Designing an antibody against a thioredoxin domain-containing protein

The target is a thioredoxin domain-containing protein from Methanocorpusculum, and the sequence used may be just one domain of it.

Target sequence: MRIDSDLPAQPTEALPILALDEANFNTFTLQIPALVIDFFTDWCGSCRFFAEIFSDVSLEYPEIQFCICNTEENSRIAAELRIRAVPTLMFIKNGTVVKICNGALSKEEFREDLNSVFRT

Starting antibody Fv: VH: EVQLQQSGAELVKPGASVKLSCKASGYTFTSYSMHWVKQRPGRGLEWIGRIYPSNGNTKYNEKFKSKATLTVDKPSSTAYMQLSSLTSEDSAVYYCARKASPYSTAKGYWGQGTTLTVSS VL: QAVVTQESALTTSPGETVTLTCRSSTGAVTESNFANWVQEKPDHLFTGLIGGTNKRLPGVPARFSGSLIGNKAALTITGAQTEDEAIYFCALLYDRTWVFGGGTKLTVL

The predicted pose of the binder on its target:
């Protein structure tokens, strides 16, 4: 969903999905109060199916920054965070990792986790 | 606007090496893989390989792994392909191509091509 | 190495539906081959159309669609237009390596 030239979304609409890399990872994950990261690779079939779910669900949670991180393009980050499988979701609240999910989730499972982490 | 501007045509002798360039603009260079493709008349397209600009990691088509070397220069947002030990079989148009989005495997943006002629 | 085969040429007329196919030498084309379709117009003008079998890229007209049909990847143009006259390449992914087909020249008369 992320478009290269997009500016950050306004508060009343869903934020553009943000691509994380070695240059911006620490800045965004430490400063944004609510974000969720989809770690993926280009060759992963389950990642492809989950990407549609991730993108669709992002429209439902304008208060959360949805992020993606390609683990082959960012292998140092993947190694430091011990990302061993894809897709992997990482939920970060106020700069702290609060949940990690291995494997693709259904749309309903993903909503349940987002609500549990960010809306309670 | 995303643009890939390739270097100009090259006329070289057999046995030489050449370094072709692809300057990227309009997007964050390190967030997208860069691919290289060879086109010979009547022979279609051949995928040469790709590089991840963020960490320099490469994957090559077996046919080209002893022929091509892919590199990037992050400060100038430029991808390079060096072709070595040139023969007439290397005469072709060479393209750089960026994937359409971080989640996509499609090569959405293409450079204008660089014509290489290897002639004795 | 795998060989990807396309029709050499197809002819259609404005308003007709035409389907281009992309066959793999290794067996049935599946979602795991992430079929790509690119269009080449005169003067080496390449435009990506479809990735991941059926995902239309932004700005690509809705008349272009991708699918799997039988054992092949397919690009369907529903209601072909004269500007669709071009060469169309497919590419399939095998073990992190892309293999292009030979291209199909589509003539719209």
């Amino acid at each position: 969903m992320r478009i290269d030239s997009d500016l950050p979304a306004q508060p009343t609409e869903a934020l553009p999905i943000l691509a994380l890399d070695e240059a911006n990872f620490n800045t965004f994950t430490l400063q944004i109060p609510a974000l969720v990261i989809d770690f993926f690779t280009d060759w992963c079939g389950s990642c492809r199916f989950f990407a549609e779910i991730f993108s669709d669900v992002s429209l439902e949670y304008p208060e959360i920054q949805f992020c993606i991180c390609n683990t082959e393009e960012n292998s140092r980050i993947a190694a430091e965070l011990r990302i061993r499988a894809v897709p992997t979701l990482m939920f970060i609240k106020n700069g702290t990792v609060v949940k990690i999910c291995n494997g693709a989730l259904s749309k309903e499972e993903f909503r349940e986790d987002l609500n549990s982490v960010f809306r309670t | 606007e995303v643009q890939l501007q390739q270097s100009g045509a090259e006329l070289v002798k057999p046995g030489a090496s050449v370094k072709l360039s692809c300057k990227a603009s309009g997007y964050t260079f390190t967030s997208y893989s860069m691919h290289w493709v060879k086109q010979r008349p009547g022979r279609g397209l051949e995928w040469i390989g790709r590089i991840y600009p963020s960490n320099g990691n490469t994957k090559y088509n077996e046919k080209f792994k002893s022929k091509a070397t892919l590199t990037v220069d992050k400060p100038s947002s430029t991808a390079y392909m060096q072709l070595s030990s040139l023969t007439s079989e290397d005469s072709a148009v060479y393209y750089c191509a960026r994937k359409a989005s971080p989640y996509s495997t499609a090569k959405g943006y293409w450079g204008q091509g660089t014509t290489l002629t290897v002639s004795s | 190495q795998a060989v990807v085969t396309q029709e050499s040429a197809l002819t259609t007329s404005p308003g007709e539906t035409v389907t281009l196919t992309c066959r793999s030498s290794t067996g049935a084309v599946t979602e795991s081959n992430f079929a790509n379709w690119v269009q080449e117009k005169p003067d080496h003008l390449f435009t990506g159309l479809i990735g991941g079998t059926n995902k239309r890229l932004p700005g690509v007209p809705a008349r272009f669609s991708g699918s799997l049909i039988g054992n092949k990847a397919a690009l369907t143009i529903t209601g072909a237009q004269t500007e669709d006259e071009a060469i169309y390449f497919c590419a399939l992914l095998y073990d992190r390596t892309w293999v292009f087909g030979g291209g199909t020249k589509l003539t719209v008369l």

The site of interest spans loops (including D21, D42 to C44 and E72 to N74), helical residues such as R48, F49 and E52, and strand residues such as D38, F40 and I68. Binder residues carry H: for the heavy chain or L: for the light chain, while target residues have no prefix. Numbering is sequential along each chain and follows no antibody scheme.

All structures and binding effects here are computed predictions, not laboratory measurements. Each variant is compared with the working design, the best so far. Initially that is the starting antibody, which the model cannot place confidently on the target.

Problem: What does R to G at position H:98, at the base of CDR-H3, do?

Solution: The variant ranks worse and is dropped. Glycine removes a charged side chain and frees the backbone, but neither antibody has a reliable pose, so contacts cannot explain the result.

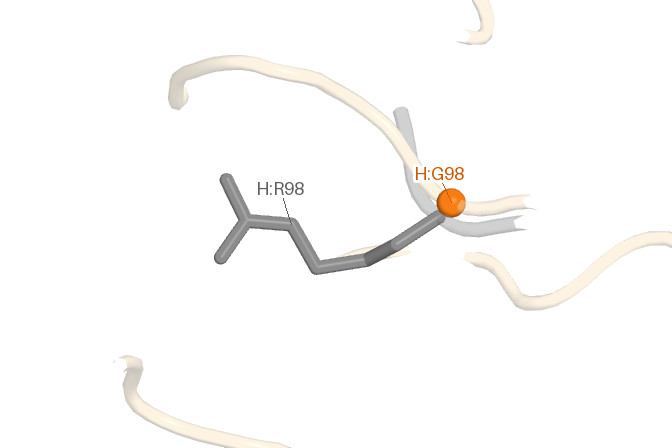
R to G at H:98, with no target residue near enough to draw; close-ups show the old side chain in gray, the new in orange and target residues in blue. Here and below, any dashes link polar atoms that lie close in one sampled model; the text counts only contacts that most of the models share.

Problem: How does K to R at position H:59, in CDR-H2, fare?

Solution: It is predicted to be strongly beneficial. A well-defined pose emerges, with H:R59 forming a salt bridge to E72. Both side chains are positive, but arginine's longer reach and flat guanidinium group may pair better with the carboxylate. This variant becomes the working design.

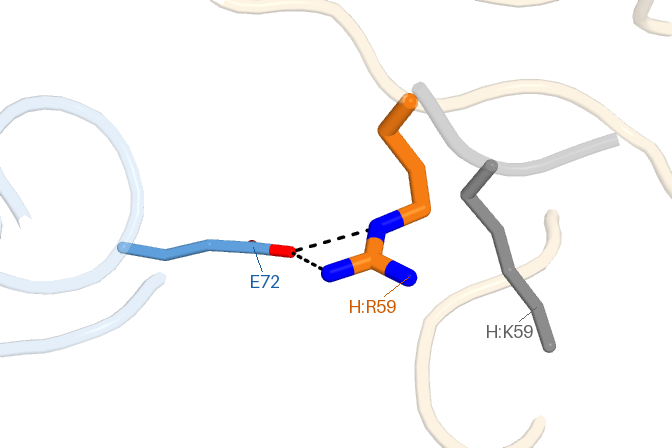
K to R at H:59, shown with target E72.

Problem: What follows from S to D at position H:33, in CDR-H1, together with R to K at position H:59?

Solution: The pair ranks far worse and is discarded. Beforehand, H:S33 hydrogen-bonds to E73 and H:R59 pairs with E72; afterwards the placement is uncertain. Aspartate might repel E73, but lysine restores a residue that already failed to give a clear pose, so the aspartate's own effect is unknown.

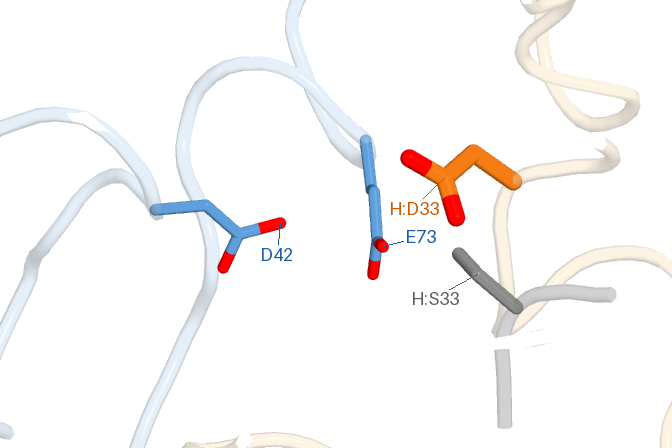
S to D at H:33, shown with target D42 and E73.

Problem: What is the effect of F to Y at position L:34, in CDR-L1?

Solution: This substitution is expected to reduce affinity sharply, and phenylalanine stays. L:F34 nestles against D42, W43, C44, G45 and R48, whereas the tyrosine variant has no dependable pose. A ring so closely surrounded may lack room, or a hydrogen-bonding partner, for an added hydroxyl.

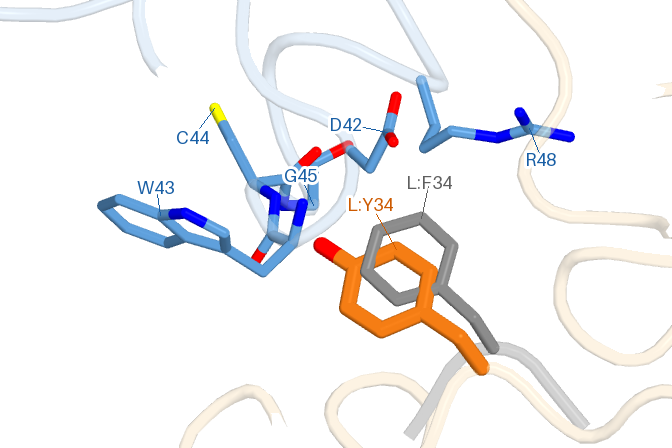
F to Y at L:34, shown with target D42, W43, C44, G45 and R48.

Problem: How do Y to K at position H:103, in CDR-H3, and L to W at position L:93, in CDR-L3, perform together?

Solution: They are predicted to be highly deleterious, and neither is kept. H:Y103 hydrogen-bonds to D38 and packs against F40, A51, F54 and I68, while L:L93 rests on W43. The variant cannot be placed with confidence. Lysine may suit the hydrophobic patch poorly, or tryptophan may crowd W43; this pair cannot tell us which.

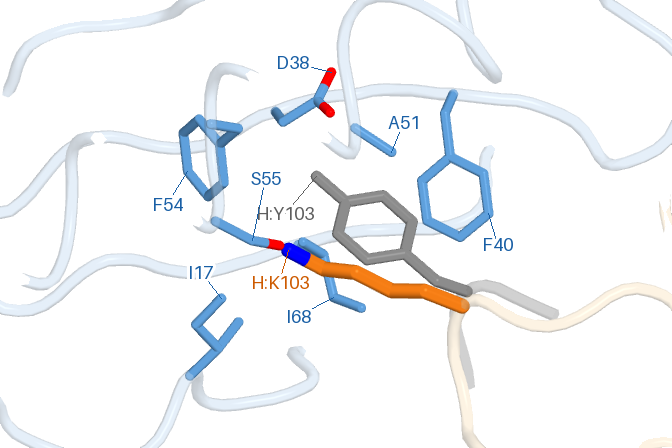
Y to K at H:103, shown with target residues including D38, F40, A51, F54 and I68.

Problem: What about P to D at position H:102, in CDR-H3, with E to G at position L:31, in CDR-L1?

Solution: The combination ranks much worse and is set aside. H:P102 lies against A19, and L:E31 makes a salt bridge with R48 while touching F49. With both replaced, no clear pose remains. Losing proline's rigidity, putting charge beside A19 or removing the ion pair could each contribute.

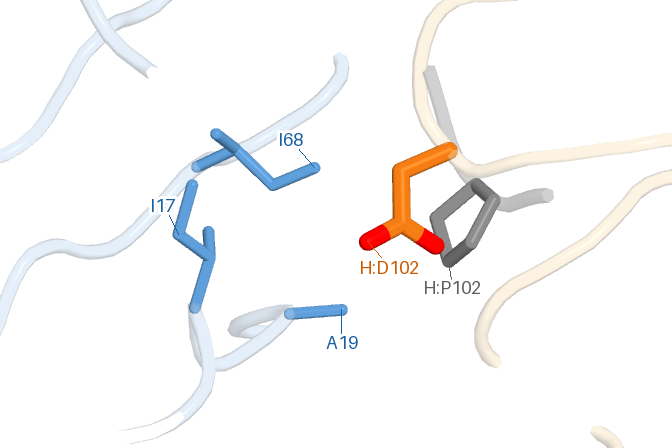
P to D at H:102, shown with target I17, A19 and I68.

Problem: What happens with R to N at position L:96, in CDR-L3?

Solution: It is predicted to be very harmful, so arginine remains. L:R96 packs against W43, and the asparagine variant has no settled pose. Arginine's long chain and flat, charged tip can lie along an aromatic ring, and asparagine is probably too short to do the same.

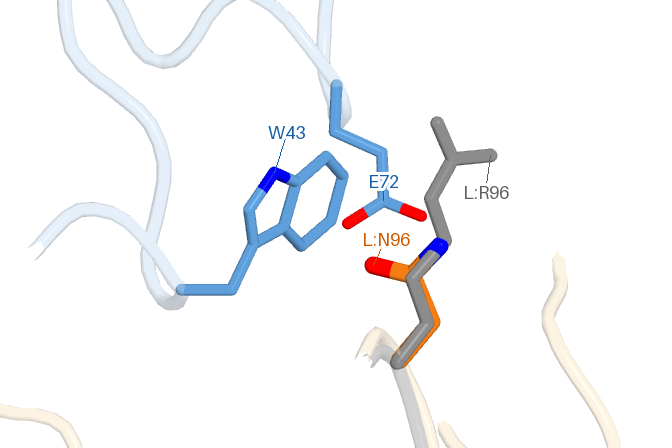
R to N at L:96, shown with target W43 and E72.

Problem: How does Y to E at position H:103 compare?

Solution: A large reduction in affinity is expected, and the variant is dropped. Tyrosine's bond to D38 and its hydrophobic packing give way to an uncertain pose. Glutamate plausibly fails twice over, lacking a ring and bringing negative charge toward D38.

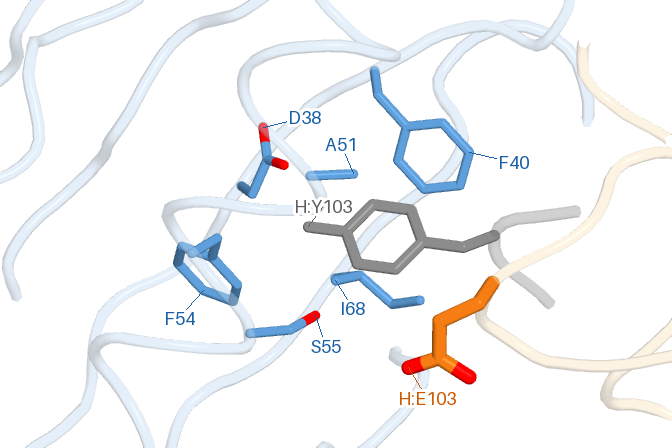
Y to E at H:103, shown with target D38, F40, A51, F54, S55 and I68.

Problem: What does T to S at position H:105, in CDR-H3, do?

Solution: It is predicted to be helpful and joins the working design. Serine keeps the hydroxyl and sheds a methyl group. Both residues pack against D42, so the contacts do not reveal the reason for the gain.

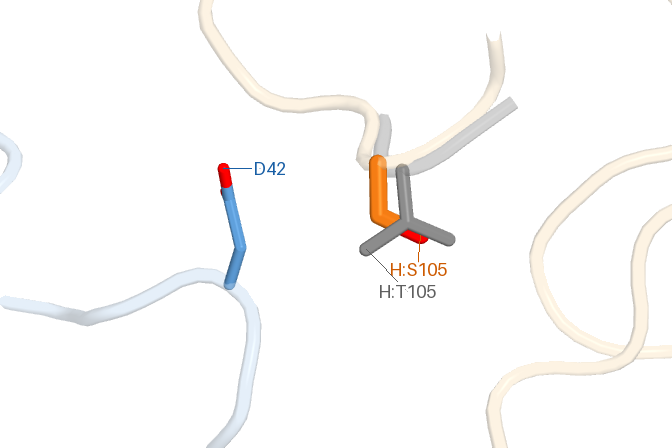
T to S at H:105, shown with target D42.

Problem: How does Y to K at position H:103 fare as a single substitution?

Solution: It ranks far worse, and tyrosine is retained. The defined pose disappears even with L:L93 intact, so lysine is enough to do the damage. It could in principle pair with D38, yet both charges fail here, suggesting that the ring's fit against F40, A51, F54 and I68 matters.

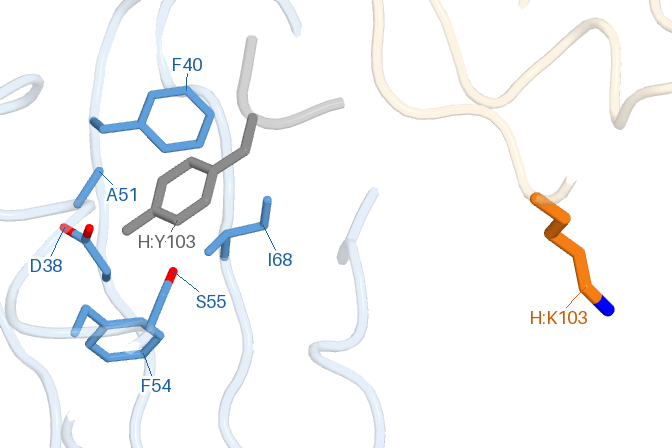
Y to K at H:103, shown with target D38, F40, A51, F54, S55 and I68.

Problem: What results from K to L at position L:55, in CDR-L2?

Solution: The substitution is predicted to be deleterious and is not adopted. L:K55 packs against E52 and forms a salt bridge with it, though it also sits near the like-charged R48. Leucine only grazes both. The lost ion pair seems to outweigh any relief from repulsion, along with a new hydrogen bond from H:S54 to D21.

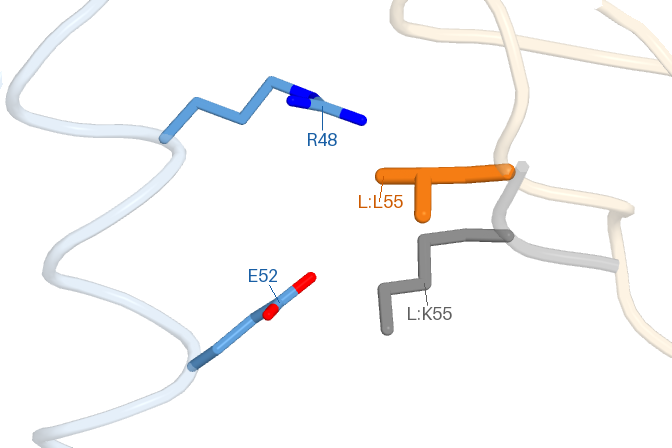
K to L at L:55, shown with target R48 and E52.

Problem: What comes of S to K at position H:54, in CDR-H2, with Y to I at position H:103?

Solution: Together they are expected to reduce affinity greatly, and both are discarded. H:S54 just brushes D21, while H:Y103 has its extensive contacts; the variant has no trustworthy pose. Isoleucine is hydrophobic but cannot bond to D38. That could explain the loss, although the lysine may share responsibility.

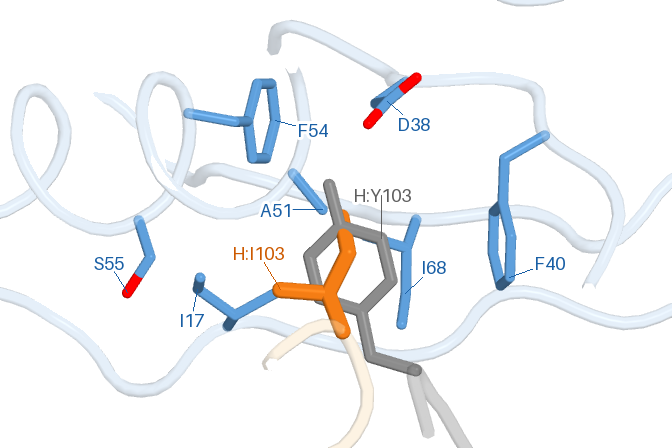
Y to I at H:103, shown with target residues including D38, F40, A51, F54 and I68.

Problem: What is the effect of T to M at position L:53, in CDR-L2?

Solution: It is predicted to be about neutral, and the working design is unchanged. Threonine only skims R48, and methionine makes no consistent target contact, as might be expected at the rim of an interface. Elsewhere, H:S54 gains a hydrogen bond to D21 and L:K55 loses its packing against E52.

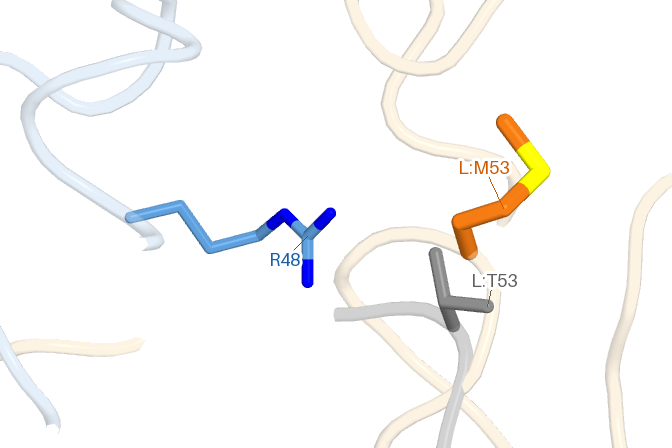
T to M at L:53, shown with target R48.

Problem: How do T to R at position H:30, in CDR-H1, and Y to F at position H:52, in CDR-H2, fare together?

Solution: They are expected to enhance affinity greatly, and both are kept. H:T30 has no lasting target contact, whereas H:R30 forms a salt bridge with D21 and packs against A23. H:Y52 lies against E73 alone, while H:F52 also meets D21 and N74. Arginine supplies reach and complementary charge, and losing the hydroxyl may let the ring settle closer, but neither substitution can be credited separately.

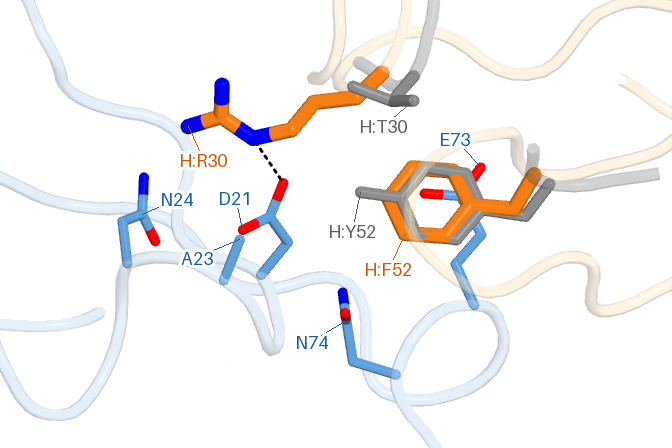
T to R at H:30 and Y to F at H:52, shown with target D21, A23, N24, E73 and N74.

This last variant is the best overall. It carries H:R30, H:F52, H:R59 and H:S105, ranks far better than the start and has a confidently predicted interface.

Final design: VH: EVQLQQSGAELVKPGASVKLSCKASGYTFRSYSMHWVKQRPGRGLEWIGRIFPSNGNTRYNEKFKSKATLTVDKPSSTAYMQLSSLTSEDSAVYYCARKASPYSSAKGYWGQGTTLTVSS VL: QAVVTQESALTTSPGETVTLTCRSSTGAVTESNFANWVQEKPDHLFTGLIGGTNKRLPGVPARFSGSLIGNKAALTITGAQTEDEAIYFCALLYDRTWVFGGGTKLTVL

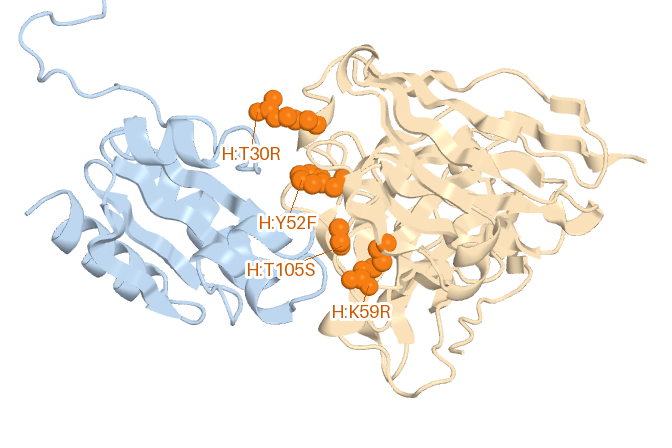
The final complex, with the target in pale blue, the binder in pale orange and side chains that differ from the start as orange spheres.

The predictions favor positive side chains facing this target's acidic loops: H:R59 and H:R50 at E72, H:K99 at D42 and E73, and H:R30 at D21, with H:F52 packed nearby. H:S33, H:N55 and H:N57 add hydrogen bonds to E73, and L:K55 pairs with E52. They also favor tyrosine at H:103, covering the hydrophobic patch while bonding to D38, and serine over threonine at H:105. Around W43, the modelled interface relies on phenylalanine at L:34 and arginine at L:96, with L:L93 alongside.

The changes to avoid, according to the predictions, are a charged residue at H:103, an added hydroxyl at L:34, shortening L:R96 to asparagine, leucine at L:55 and lysine in place of H:R59.